# Minibinder design against a globin domain-containing protein

The target is a globin domain-containing protein from Spirosomataceae.

Target sequence: MDARQILIIKHSWSYILLQSGQMEQMSALFYKTLFLDFPALKTLFHNDLAAQTRKFTDMMTFLVAHLQFPDELEGEMRALAQRHVAYGVHAVDYDLVGSVLLKTLARLLSERWTLELQTAWQTLYQTLSNAMQYNARQIL

Starting binder sequence: SRRERIRRRFRRAFRLFLRFFGRDFGDDPDPDDPDDRRRYFLQFFIYFLAFVLVFLVLSGEDGEETLEVIEDYM

The predicted pose of the binder on its target:
């Protein structure tokens, strides 16, 4: 993907991360959409939309606060890094997450959601999804 | 080099992400429950995507080089 596609993604994501209330709205809308489109997943997550929304919002808030200063942390967690590789996730799960992500962004960004922005987000998601799936296959 | 700096920053940020993820979802899934394993990996993947996107925006580095480093890191 090219530099312009990355730029408009960064601009749209910065809006969500930095505008008051957008991060929580994105979190709530993502899990609401996930559970409406895939009701079986609602049961998997113990029917607790509010808890999932809170946890995801807290994670993003933490990352925004700390990613600017990552040098302040000690590297004692190497073993845990290896067991969080996403092998065992079915190929269809990558597709359903991508579908929900794009629907969520379209609804949240509304008139800011253009075909150009959709193409950029689709391309980025496919790039990351392919990298994750390739890595999962290599761990055997 | 610039790529080496980005790789070092990503590795440190990823360790921070894993520490936070481990605190909230840190228990291994029940190995005898396929649904619990699926839930755990879906949560990890959703959170990892968010982490990557936050890093891409906040790293202050060139976006194309950053994405290449992320792809290579696995």
């Amino acid at each position: 993907m090219d530099a312009r596609q990355i730029l408009i993604i960064k601009h749209s994501w910065s809006y969500i991360l930095l505008q008051s209330g957008q991060m929580e709205q994105m979190s709530a809308l993502f899990y609401k959409t996930l559970f409406l489109d895939f009701p079986a997943l609602k049961t998997l997550f113990h029917n607790d939309l509010a808890a999932q929304t809170r946890k995801f919002t807290d994670m993003m808030t933490f990352l925004v606060a700390h990613l600017q200063f990552p040098d302040e942390l000690e590297g004692e967690m190497r073993a845990l890094a290896q067991r969080h590789v996403a092998y065992g996730v079915h190929a269809v799960d990558y597709d359903l997450v991508g579908s929900v992500l794009l629907k969520t962004l379209a609804r949240l960004l509304s008139e800011r959601w253009t075909l150009e922005l959709q193409t950029a987000w689709q391309t980025l998601y496919q790039t990351l999804s392919n990298a994750m799936q390739y890595n999962a296959r290599q761990i055997l | 080099s610039r790529r080496e700096r980005i790789r070092r920053r990503f590795r440190r940020a990823f360790r921070l992400f894993l520490r936070f993820f481990g605190r909230d979802f840190g228990d291994d899934p029940d190995p005898d429950d396929p649904d619990d394993r699926r839930r755990y990996f879906l949560q990890f993947f959703i959170y990892f995507l968010a982490f990557v996107l936050v890093f891409l925006v906040l790293s202050g580095e060139d976006g194309e080089e950053t994405l290449e480093v992320i792809e290579d890191y696995m």

Every structure and outcome here is predicted, and none comes from measurement.

## The start of helix 2 and the flanking helices

With the binder replacements F41→W/L42→K, predicted binding worsens sharply, so the starting design remains the parent sequence, the best so far. In its helix 2, F41 rests against target V89, and L42 against target L41 and D93. The mutant cannot be placed reliably on the target. Extra bulk or a buried charge could be responsible, but the two are not separated.

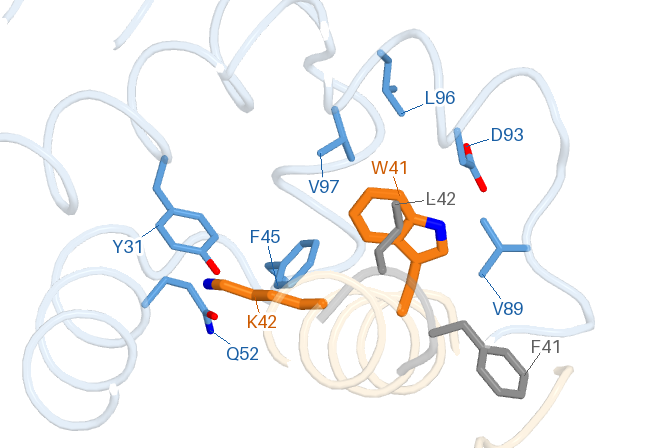
F41→W/L42→K laid onto the parent's pose, with old side chains gray, new ones orange and target residues, including F45, V89 and D93, blue. Dashes in these pictures mark polar contacts in a single prediction; the text goes by what most predictions agree on, which may be fewer bonds.

For the Y40→Q mutant, we'd expect binding on par with the parent sequence, which is kept. Binder Y40 lies against target H84, whereas glutamine only grazes it, suggesting that this ring contact is dispensable.

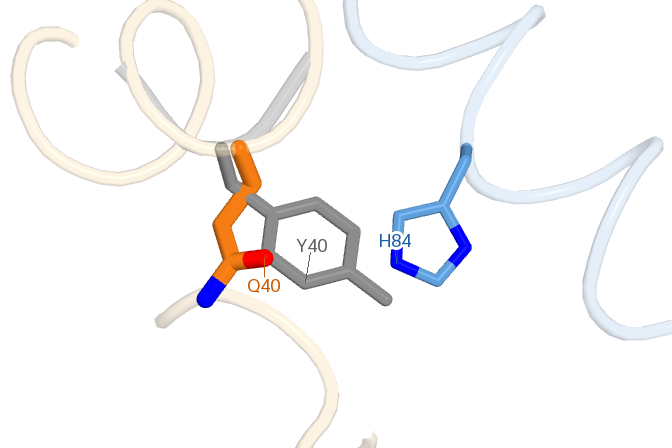
Y40→Q beside target H84.

With R19→S/M74→S, modelled binding appears unaffected, and neither replacement is retained. Binder position 19 loses its hydrogen bond to the backbone of target E74 but still touches target M77. Binder position 74 bonds to target N135 through its own backbone, which serine can do as well as methionine.

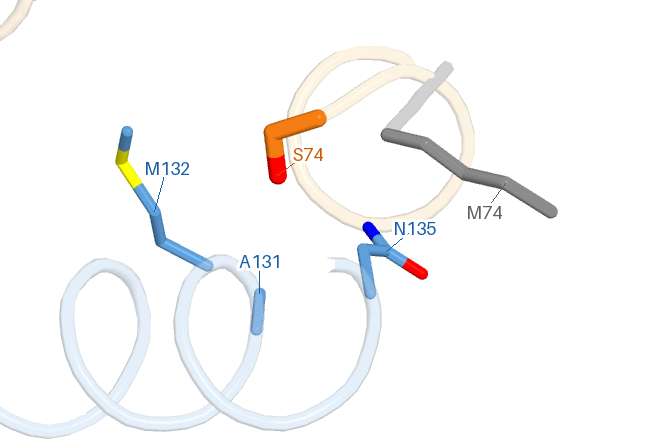
M74→S with target A131, M132 and N135.

E64→P against the parent sequence is a predicted tie, so the binder keeps E64. Proline cannot reproduce the hydrogen bond to the backbone of target A3, but it still sits against target A3 and I6. That bond seems to add little.

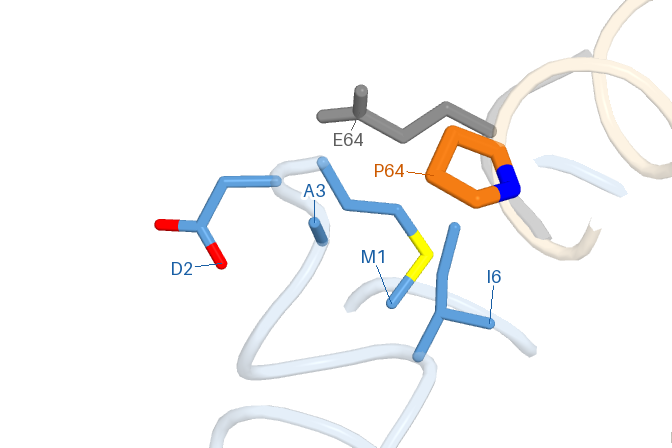
E64→P with target M1, D2, A3 and I6.

## Hydrophobic side chains of helices 1 and 2

Predicted binding with L16→I/F51→I holds, and the parent sequence stands. Binder I16 keeps target F62 and trades H66 and L73 for L63, while the smaller binder I51 keeps target L63 but no longer reaches L67. Both positions remain hydrophobic, which may be why the rearrangement is tolerated.

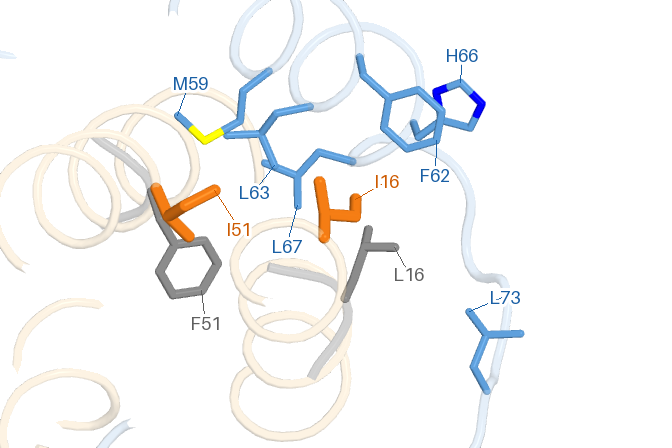
L16→I/F51→I among target F62, L63, H66, L67 and L73.

We'd expect the Y47→F mutant to bind about as well as the parent sequence, and it is not carried forward. Removing the hydroxyl removes a hydrogen bond to the backbone of target F56, but the ring still meets target F56 and M59 and adds K55. The ring probably matters more than the hydroxyl.

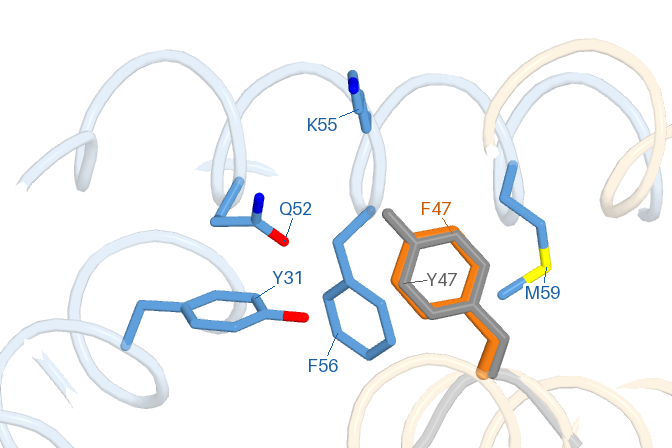
Y47→F with target K55, F56 and M59.

In the presence of L18→F/E71→A, computed binding appears unchanged, and the pair is set aside. Binder L18 sits against target A81, and binder E71, in helix 3, against target T127. The new phenylalanine only brushes target M77 and A81, as the alanine does target A131 and N135. Neither original contact seems essential.

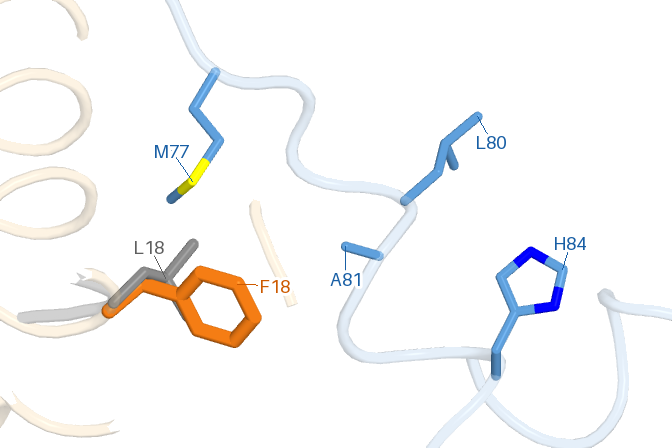
L18→F near target M77, L80, A81 and H84.

Between L42→P/F51→I and the parent sequence, the predicted advantage goes to the parent by a wide margin. No reliable binding arrangement emerges for the mutant, which is dropped. Since F51→I is tolerated alongside L16→I, proline is the likelier cause: it may distort helix 2, and it removes the leucine that meets target L41 and D93. Loss of that leucine is also common to this mutant and F41→W/L42→K.

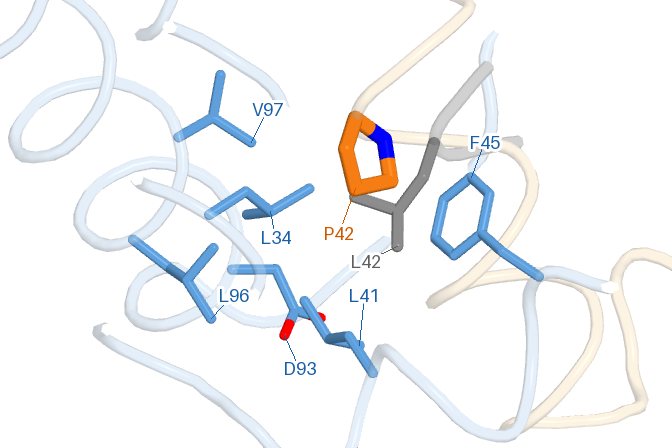
L42→P among target L41, F45, D93 and V97.

With L58→A, predicted binding holds, leaving the parent sequence in place. Binder L58 touches target V64 from the far end of helix 2, while alanine makes no lasting contact. A large side chain seems optional here.

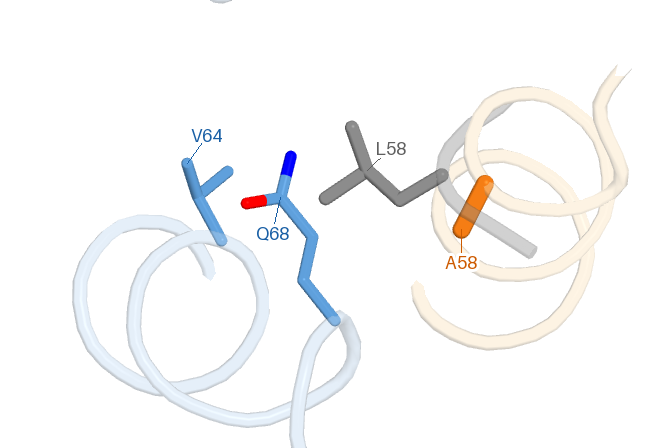
L58→A near target V64 and Q68.

## Helix 1, the following loop and helix 3

For the G26→D mutant, we'd expect binding level with the parent sequence, so glycine stays. Neither residue makes steady contact with the target from this loop. Binder D27 and D36 gain hydrogen bonds to target H46, without evident benefit.

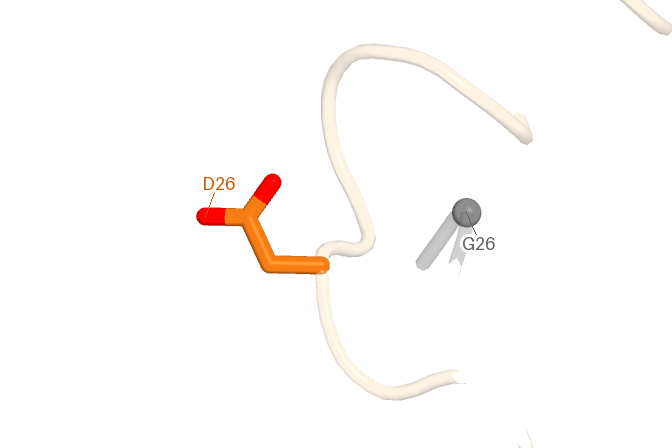
G26→D with the old binder laid onto the new pose and no target residue near enough to draw.

With F20→R, modelled binding appears enhanced, and this mutant becomes the parent sequence. Like phenylalanine, the arginine in helix 1 lies against target M59 and F62. Its long stem can preserve nonpolar contact, and its charged tip may suit nearby target D58, although no salt bridge to it is seen. Binder F17 also comes against target M59 and L63, which may help, while binder D28 loses its salt bridge to target R83.

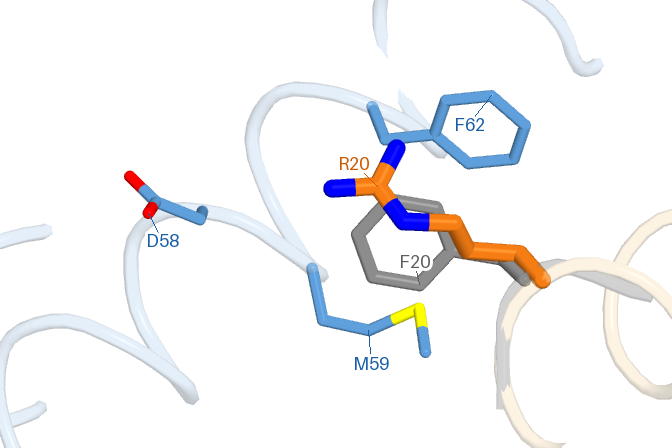
F20→R with target D58, M59 and F62.

E64→L/L67→T ties with the new parent sequence in predicted binding and is not adopted. In helix 3, position 64 gives up target A3 and I6, keeps D2 and adds M1. Binder position 67 moves from target M1 and L124 to I6. The target's N-terminal region apparently accepts several arrangements.

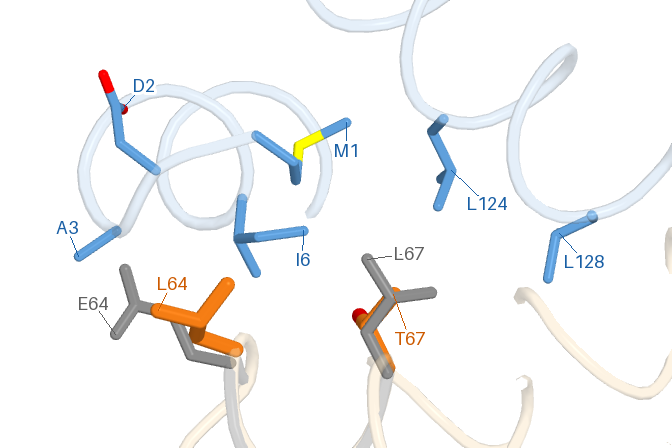
E64→L/L67→T with target M1, D2, A3, I6 and L124.

## Along helix 2

Predicted binding with V54→T improves, and the replacement joins R20 in the parent sequence. Binder V54 is surrounded by target L17, L63, V64 and L67. Threonine, of nearly the same shape, keeps all but V64 and adds a hydrogen bond to target W13. Giving that tryptophan a polar partner while preserving most of the packing plausibly explains the gain.

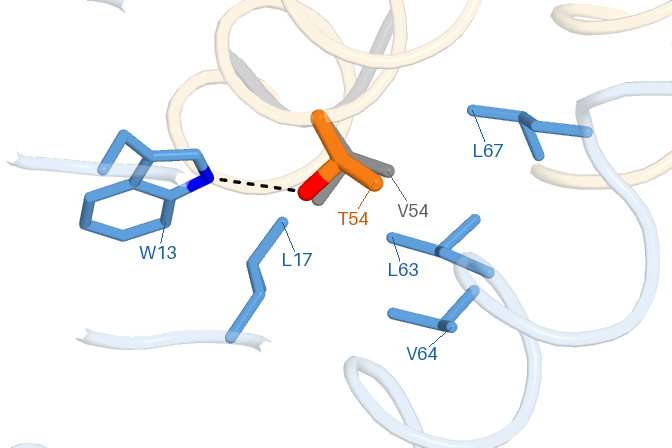
V54→T among target W13, L17, L63, V64 and L67.

For the R20→F/L56→F mutant, we'd expect weaker binding than the parent's, so it is discarded. Binder position 20 still touches target M59 and F62, and position 56 still touches target I6 and K10, so these contacts do not explain the decline. Elsewhere, losses include the contact of binder F17 with target M59. Undoing the favorable F20→R probably contributes, while the effect of L56→F alone is unknown.

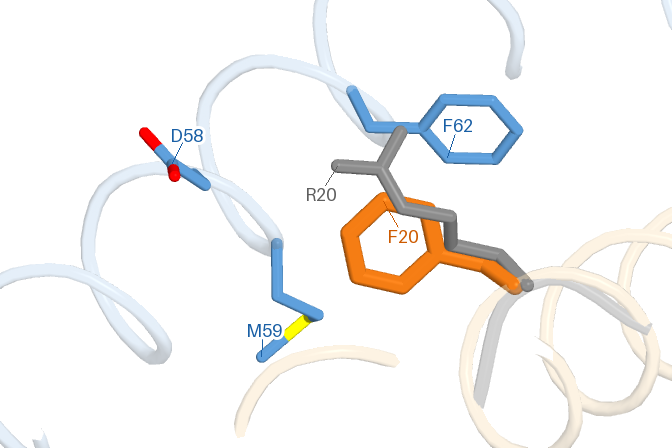
R20→F with target D58, M59 and F62.

In the presence of D28→E/R39→T, computed binding appears unaffected, and the parent sequence is retained. Binder D28, in the loop, has no steady partner in this parent, and glutamate finds none either. At binder position 39, the shorter threonine keeps target F45 but loses L44, suggesting that arginine's reach is not required.

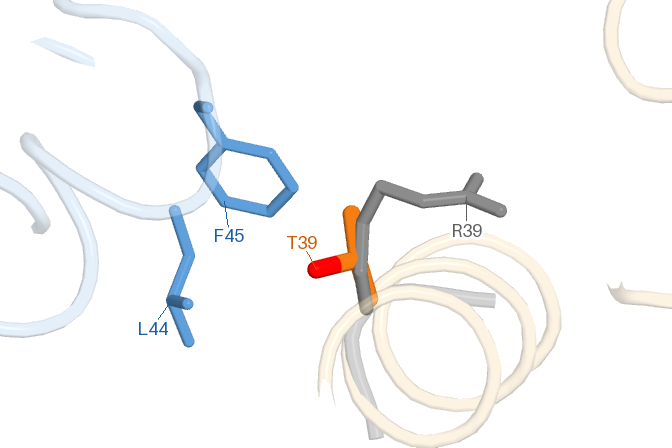
R39→T beside target L44 and F45.

Between F45→L/L53→V and the parent sequence, the predicted advantage goes to the mutant, and both replacements are kept. Binder L45 retains target Y94, V97 and M132 but loses Y125, while binder V53 meets target W13 and W121 as leucine does. Smaller hydrophobic side chains may let helix 2 settle better, consistent with binder F41 now reaching target M132 and binder F44 reaching target Y87. Neither replacement can be credited alone.

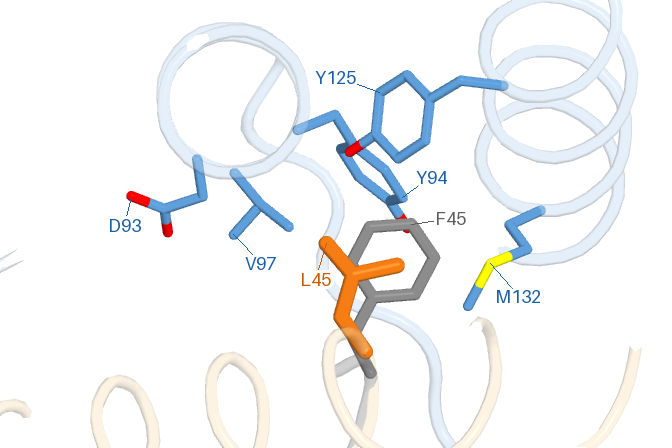
F45→L among target Y94, V97, Y125 and M132.

## The whole interface

The best design carries F20→R/F45→L/L53→V/V54→T. It is predicted to bind far better than the starting design, and its interface is modelled with confidence.

Final binder sequence: SRRERIRRRFRRAFRLFLRRFGRDFGDDPDPDDPDDRRRYFLQFLIYFLAFVVTFLVLSGEDGEETLEVIEDYM

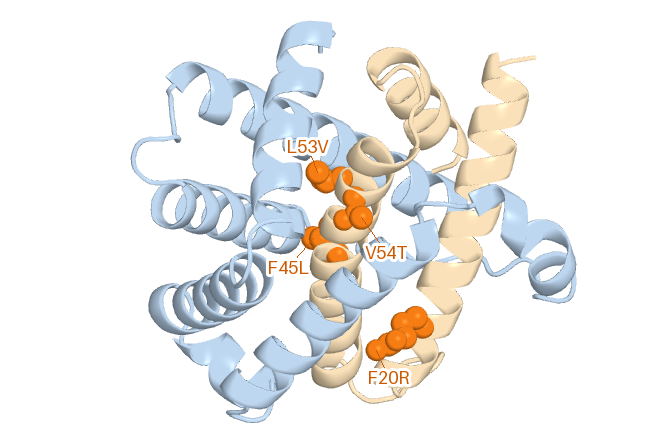
The final complex, with the target pale blue, the binder pale orange and side chains that differ from the start as orange spheres.

## What the target wants from a binder

The predictions favor a largely hydrophobic helix 2 as the core of the interface. Binder L42 meets target L41, F45 and D93, and an aromatic ring at binder position 47 covers target F56 and M59. Binder I46 and A50 also lie against target F56, though neither is varied. Modest size is favored at binder positions 45 and 53, at least as the leucine and valine pair.

Polar groups are favored where they preserve packing: threonine at binder position 54, bonded to target W13, and arginine at binder position 20, along target M59 and F62. The replacements tried in the loops, in helix 3 and at binder positions 39, 40 and 58 make little predicted difference.

The clearest thing to avoid is lysine or proline in place of binder L42, with the caveat that each is tested alongside a second replacement. The predictions also disfavor phenylalanine at binder positions 20 and 56 together, and no mutant that adds aromatic bulk comes out ahead.